# An antibody Fv against a LytR/AlgR family response regulator

The target is a LytR/AlgR family response regulator transcription factor from Paraclostridium.

Target sequence: MKIAICDDEKIYRDTVKSYIAKFSKSIDTSITIFEYDSGLKLLDDINDKDFDLIILDIVMDDIDGIETAKKIRFLDKEVCIVFLTNYSEYAIKGYGLNVYEYLLKESLNEEKLKKIILEVKKIKKLGL

Starting Fv, with heavy chain (HC) and light chain (LC) each numbered sequentially: VH: EVQLVESGGGLVQPGGSLKLSCAASGFDLSLFHIHWVRQASGKGLEWVGRIERESYGYATAYAASMRGRLTISRDDSKNTAFLQMNSLKSDDTAMYYCVIQFMVSKVQWGQGTLVTVSS VL: DIVMTQSPLSLSVTPGEPASISCRSSQSLVNEYGINMLEWYLQKPGQSPQPLIYLASNRQSGVPDRFSGSGSGTDFTLKIIRVEAEDAGTYYCMQGLQLPYTFGQGTRLEIK

Backbone model:
Amino acid sequence: MKIAICDDEKIYRDTVKSYIAKFSKSIDTSITIFEYDSGLKLLDDINDKDFDLIILDIVMDDIDGIETAKKIRFLDKEVCIVFLTNYSEYAIKGYGLNVYEYLLKESLNEEKLKKIILEVKKIKKLGL
Amino acid sequence: EVQLVESGGGLVQPGGSLKLSCAASGFDLSLFHIHWVRQASGKGLEWVGRIERESYGYATAYAASMRGRLTISRDDSKNTAFLQMNSLKSDDTAMYYCVIQFMVSKVQWGQGTLVTVSS
Amino acid sequence: DIVMTQSPLSLSVTPGEPASISCRSSQSLVNEYGINMLEWYLQKPGQSPQPLIYLASNRQSGVPDRFSGSGSGTDFTLKIIRVEAEDAGTYYCMQGLQLPYTFGQGTRLEIK
């Protein structure tokens, strides 16, 4: 499973990686993590990496996560996108951007992230 | 393998009640929002209501024409969703479809179950 | 409620010829992100509806390249470049912008 983490703040990328490291041994899934400190750098790799899941911060320099997600959808209609942010005023349901989940960083934990990754794995096995 | 099957339809008198089931096999229904859509014979499609998946708080929504007469529920441990219909009218006669949605790009319809409300 | 109006309600097409179906909404389907919340479905005779197009212009997985969706705001079009016998059925547009979700009245496509 290829996972992109896009956040301009290293501490949050490291937090997500730490959660994944804690549970990755307990699940039967090989996980490869790709880190990006900007939406533009993530967009440069979209066509080459074939990501299964993108964990994307909304408030970033240059282009924000919402604009990044719009541009991702021009390139990849299928990748699961999860917004992960400090800002509750950007709370959105996934319907309008074809986004799987919206989460606040303060409410994220190892269990929630593990659940999301297992759900993405299950949906990939379906032939929808 | 992967199947979505509605059941519980049949003939009922006006004012009666029915509980429809939507059972998933070969996949995990808990991943999906669940809609109910109906179609009267020879007519178009009408959205009836929705129950969201757990991460959205199991929130429900209903069409105004159905308000107060329908309850949508789910039991993820049984891989099944339900549509409870009460105070049925003859114009509720329709094929009822269960529709699962992960994202707008990942949608699947069941085969439907027929409800006939005959006076 | 958002009213969805399809045109024509019925059309008959010779195999290999193009088909075009219009869908008009009573208000803009553009959400706060600039995305058109419009879907297309095909119901083949005796079957349940199947997804064709999401977000106005994106083909669902497994949908042939001969199908395309276009349009924005209140006016949308489904096109079939070369109609095949298996394309027969009733086509519905649906808005997913606001509750209750609503469908067009359907367009019946017959193959001559």

All structures and mutation effects here are inferred from computational predictions, not measured.

## CDR-L1 and CDR-H3

Round 1. If the starting binder undergoes I to L at LC position 35, its complex with the target is predicted to form less readily. LC I35 rests against target L97, while the mutant cannot be placed reliably. The two side chains are equal in size, so the position of the branch may matter. The starting design remains the incumbent.

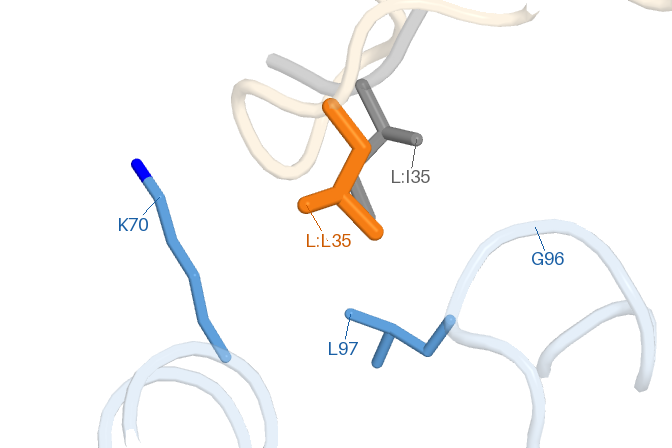
I to L at LC position 35 near target K70, G96 and L97, with the old side chain gray, the new one orange and target residues blue. Throughout, dashed lines are the polar contacts of just the one model drawn; the description keeps to bonds found in a majority of the models.

Round 2. For V to F at HC position 104 with M to Y at LC position 37, the predicted effect on binding is favorable. HC F104 lies against target N98 as the valine does, but without its backbone hydrogen bond. LC M37 only touches target G96, whereas LC Y37 can use its hydroxyl to bond to that residue's backbone. Elsewhere, HC S55 gains a hydrogen bond to the target Y100 backbone and HC S105 gains one to target E78, while HC H33 and HC E52 lose their contacts around target K93 and Y95. Neither mutation can be credited alone, and both enter the new incumbent.

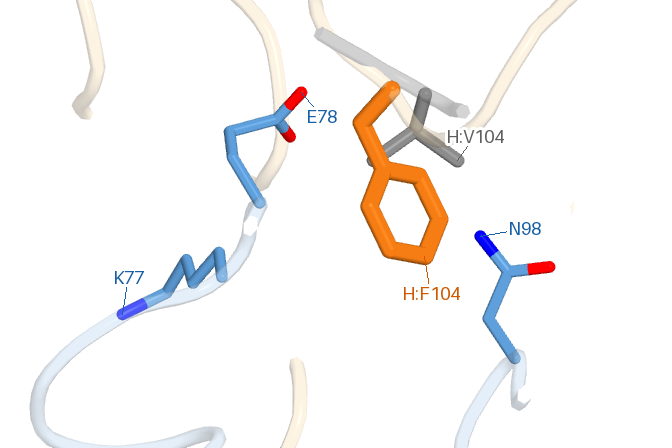
V to F at HC position 104 near target K77, E78 and N98, with the old binder laid onto the new pose.

Round 3. If M to F at HC position 103 and F to D at HC position 104 are made, the binder is expected to bind far worse. HC M103 contacts target E78 and N98, while the replacement ring meets target C80, N98, V99 and Y100. HC D104 stays against target N98 and adds a backbone hydrogen bond, but HC S55 loses its hold on target Y100 and E101. A rigid ring may shift the loop, or the new carboxylate may sit poorly near target E78. Neither mutation is kept.

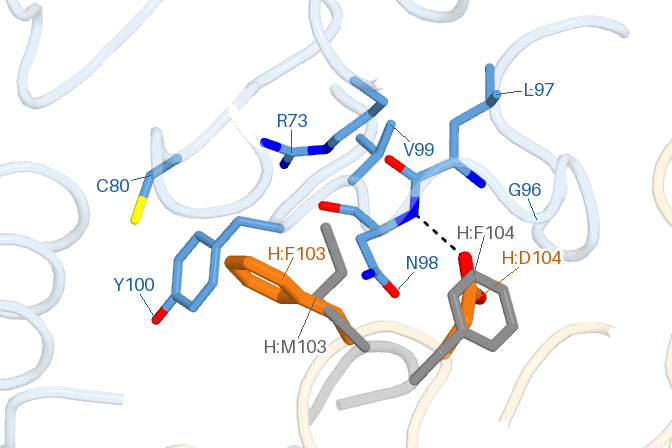
M to F at HC position 103 and F to D at HC position 104 near target R73, C80 and G96 through Y100, with the old binder laid onto the new pose.

## CDR-H1, CDR-H3 and the target's C-terminal end

Round 4. With F to V at HC position 32, the complex is predicted to form less readily. HC F32 covers target L126 and L128, whereas valine makes no lasting contact, probably because it is too short to reach these leucines. HC F102 also loses target C80 and Y100, and a new salt bridge from HC R53 to target E119 apparently does not compensate. The incumbent stands.

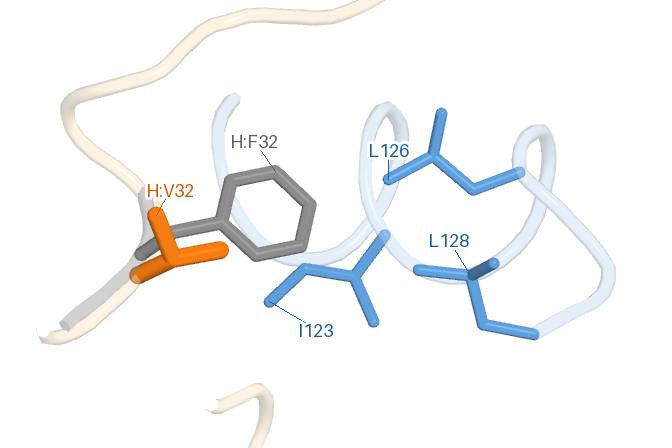
F to V at HC position 32 near target I123, L126 and L128.

Round 5. The entry for M to T at HC position 103 with S to Y at LC position 61 reads strongly unfavorable for predicted binding. HC M103 lies against target E78 and N98, but the shorter threonine only grazes the latter. LC Y61 turns the serine's glancing contact with target L128 into real packing, and HC E54 ends up near the like-charged target E119. Lost reach and repulsion are plausible costs, though the two mutations are not separated. Both are dropped.

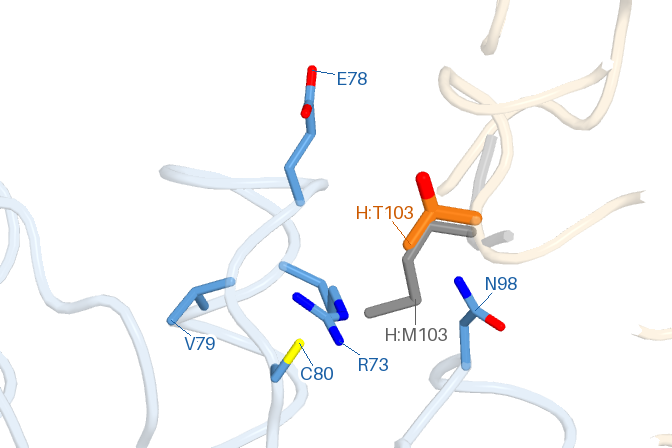
M to T at HC position 103 near target R73, E78, V79, C80 and N98.

Round 6. If L to N at HC position 31 and S to G at HC position 105 are made, modelled binding is far worse. In the incumbent, HC L31 sits against target E119, K122 and I123 on a helix, and HC S105 hydrogen bonds to target E78. The mutant has no dependable pose. Asparagine makes a nonpolar contact polar, and glycine removes a hydroxyl and may loosen the loop, so either could be responsible. The incumbent is unchanged.

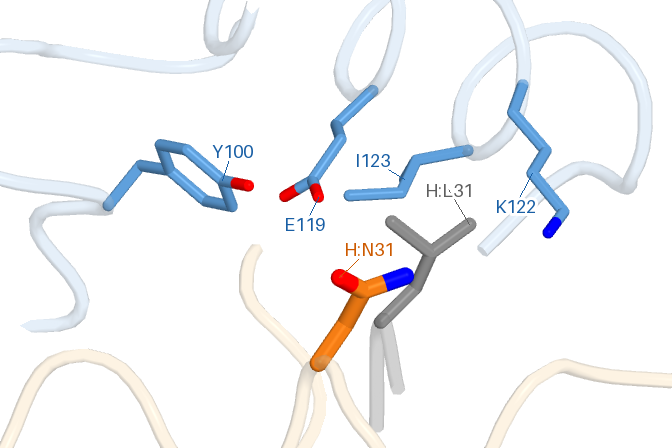
L to N at HC position 31 near target Y100, E119, K122 and I123.

## CDR-H2 and CDR-H3 around target Y100

Round 7. If the binder undergoes Y to L at HC position 56 and F to T at HC position 102, the complex is predicted to form far less readily. HC Y56 leans on target Y95 and hydrogen bonds to the target V99 backbone. HC F102 occupies a hydrophobic patch of target C80, Y100 and I123, which a small polar threonine is unlikely to cover. The mutant's placement is uncertain, and the loss cannot be assigned to one ring. Both aromatics stay.

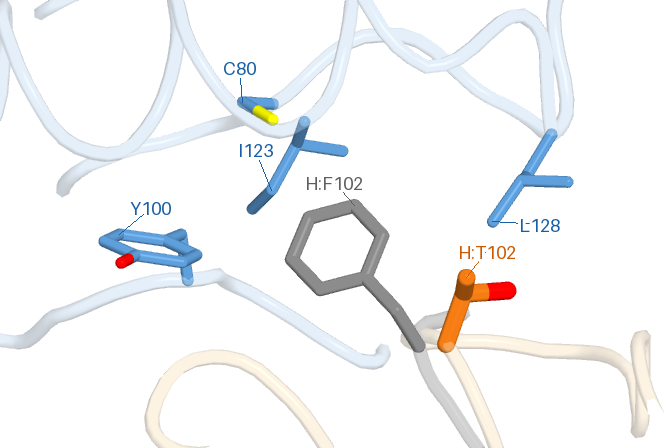
F to T at HC position 102 near target C80, Y100, I123 and L128.

Round 8. For Y to L at HC position 56 with S to P at HC position 105, the computed effect on binding is strongly unfavorable. No trustworthy pose emerges. Neither new side chain can make the incumbent's hydrogen bonds, from HC Y56 to target V99 and from HC S105 to target E78, and proline may also constrain CDR-H3. The leucine is common to this round and the previous one, which makes it suspect without isolating it. The pair is discarded.

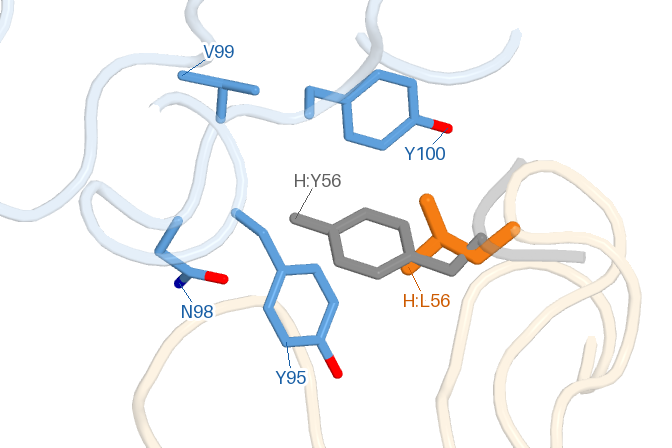
Y to L at HC position 56 near target Y95, N98, V99 and Y100.

Round 9. If Y to F at HC position 56 is made, the binder is expected to bind worse. The ring still meets target Y95, but without the hydroxyl there is no bond to the target V99 backbone. The hydrogen bonds from HC S55 to target Y100 and from HC S105 to target E78 also disappear. This suggests that the hydroxyl helps align a wider polar network. The incumbent keeps its tyrosine.

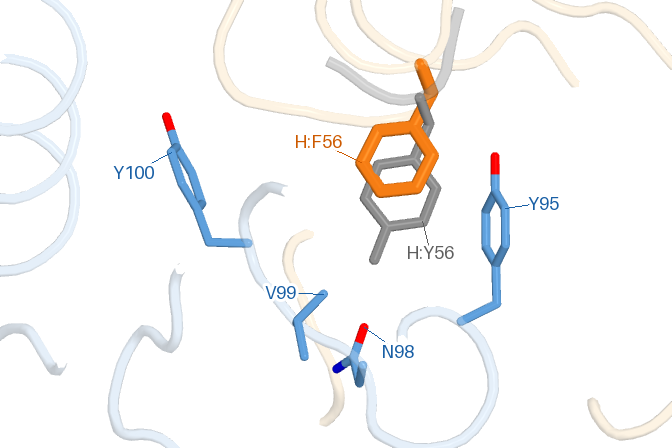
Y to F at HC position 56 near target Y95, N98, V99 and Y100.

## The flanks of CDR-L1 and CDR-H3

Round 10. With N to H at LC position 31, the complex is predicted to form less readily. The amide of LC N31 hydrogen bonds to the target G96 backbone, while histidine finds no consistent partner, perhaps because its bulkier ring cannot match that geometry. HC F104 picks up target K77, but other contacts lapse, including that of HC F27 with target L126. The mutation is not retained.

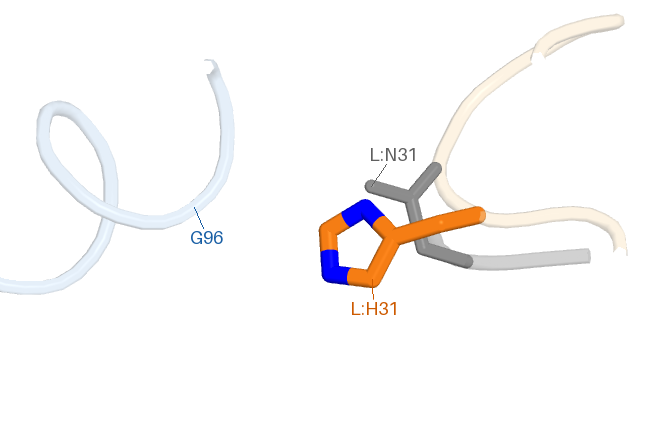
N to H at LC position 31 near target G96.

Round 11. The entry for K to W at HC position 106 gives the predicted effect on binding as unfavorable. HC K106 lies along target I123 and L128, presumably using its flexible hydrocarbon stem, whereas tryptophan makes no stable contact. As in round 4, HC F102 comes away from target C80 and Y100, suggesting that these hydrophobic contacts depend on one another. The incumbent holds.

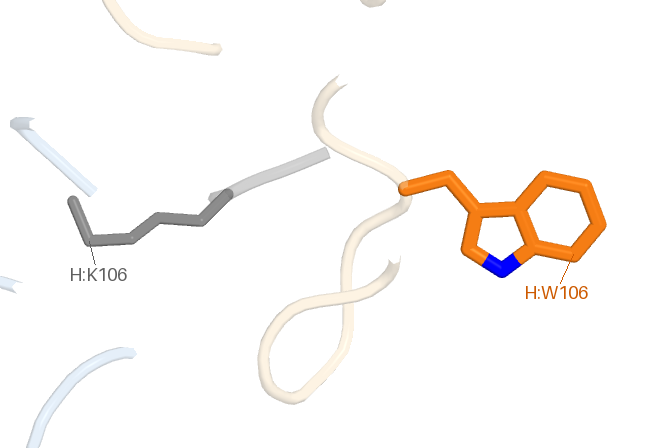
K to W at HC position 106, with the old binder laid onto the new pose and no target residue close enough to draw.

## CDR-H2 and the other loops around the site

Round 12. If R to K at HC position 53 is made, the binder is expected to bind far worse. HC R53 both lies against target Y100 and hydrogen bonds to its backbone, while the lysine variant has no well-defined pose. Since the charge is preserved, the likely loss is the flat guanidinium group with its several hydrogen bond donors. Arginine stays.

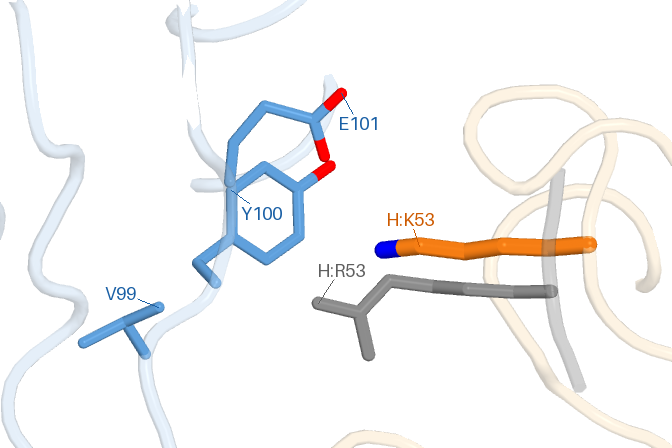
R to K at HC position 53 near target V99, Y100 and E101.

Round 13. If the binder undergoes A to V at LC position 56, the complex is predicted to form more readily. Neither residue at this CDR-L2 position keeps a contact with the target. However, LC Y37 switches its hydrogen bond from the target G96 backbone to target N98, and LC Y33 leaves target K93. The larger side chain may reposition neighboring loops, but direct contacts do not explain the gain. LC V56 joins the incumbent.

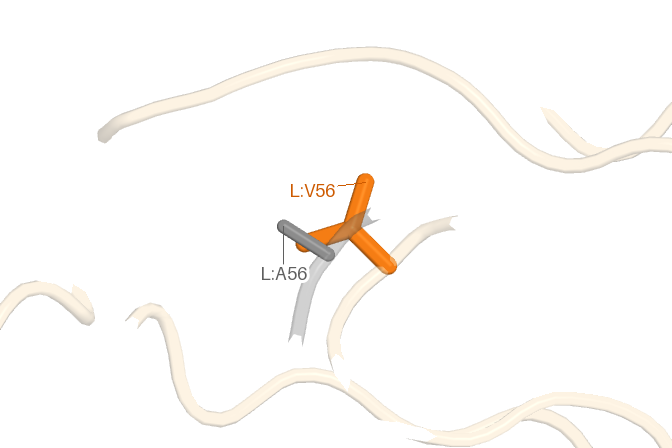
A to V at LC position 56, with no target residue close enough to draw.

Round 14. For L to E at HC position 31 with N to R at LC position 31, the modelled effect on binding is strongly unfavorable. HC L31 contacts target E119, K122 and I123, while LC N31 now only brushes target G96. The mutant cannot be positioned with confidence. Glutamate, like asparagine in round 6, may be too polar for the helix face, and it could also repel target E119, though the long arginine may contribute too. Neither is carried forward.

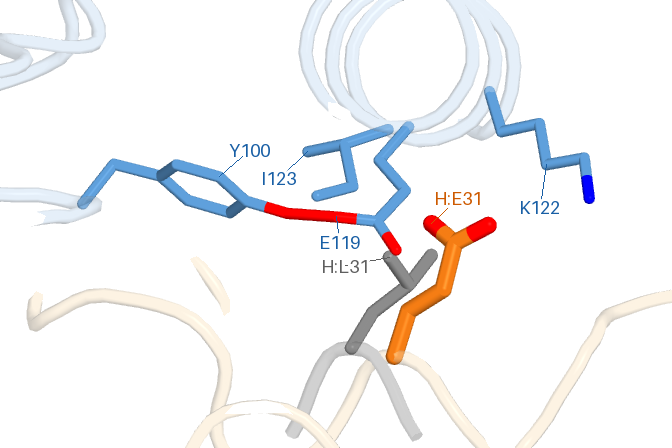
L to E at HC position 31 near target Y100, E119, K122 and I123.

Round 15. If R to M at HC position 53 is made, predicted binding is far worse. Methionine offers a long nonpolar chain but cannot reproduce the hydrogen bond from HC R53 to the target Y100 backbone, and the mutant's pose is unresolved. Together with round 12, this suggests that neither charge nor length alone replaces the guanidinium. The incumbent is retained.

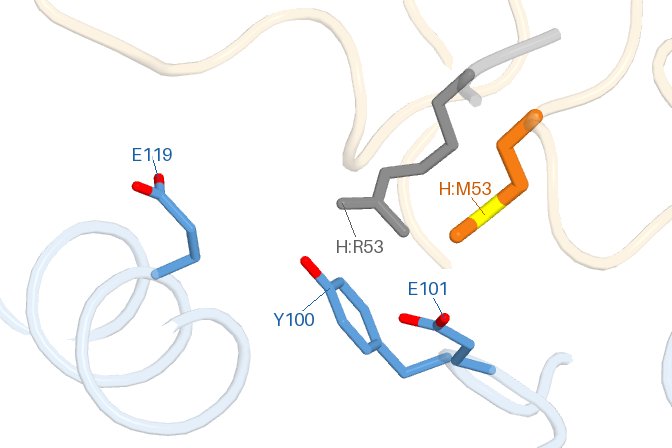
R to M at HC position 53 near target Y100, E101 and E119.

## The whole interface

The best design is the incumbent from round 13, carrying V to F at HC position 104, M to Y at LC position 37 and A to V at LC position 56. It is predicted to bind far better than the start, with a confidently modelled interface.

Final sequence: VH: EVQLVESGGGLVQPGGSLKLSCAASGFDLSLFHIHWVRQASGKGLEWVGRIERESYGYATAYAASMRGRLTISRDDSKNTAFLQMNSLKSDDTAMYYCVIQFMFSKVQWGQGTLVTVSS VL: DIVMTQSPLSLSVTPGEPASISCRSSQSLVNEYGINYLEWYLQKPGQSPQPLIYLVSNRQSGVPDRFSGSGSGTDFTLKIIRVEAEDAGTYYCMQGLQLPYTFGQGTRLEIK

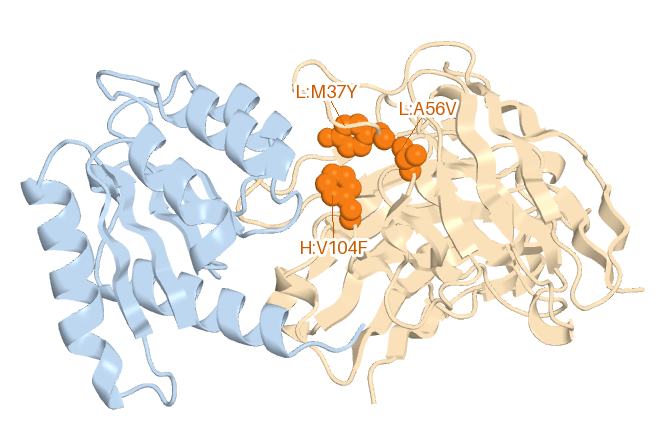
The whole final complex, with the target pale blue, the binder pale orange and the side chains that differ from the start as orange spheres.

The predictions favor a binder that hydrogen bonds to the target loop from Y95 to Y100, with arginine at HC 53 and hydroxyl-bearing tyrosine at HC 56, supported by HC S55. They favor HC F104 and LC Y37 as a pair around target N98, and valine at LC 56 away from direct contact. HC M103 and HC S105 engage target E78, though each is changed only alongside another mutation.

Toward the target's C-terminal end, the modelled interface relies on nonpolar surface: HC L31 on the helix, HC F102 on target C80, Y100 and I123, HC F32 on target L126 and L128, and the slender HC K106 beside them. Single mutations support the last two, while the evidence for the first two comes from pairs.

The predictions disfavor replacing HC R53, removing the HC Y56 hydroxyl, shrinking HC F32, or placing bulky rings at HC 106 and LC 31. Less certainly, they disfavor polar residues at HC 31 and HC 102. Even a swap as conservative as I to L at LC position 35 carries a predicted cost.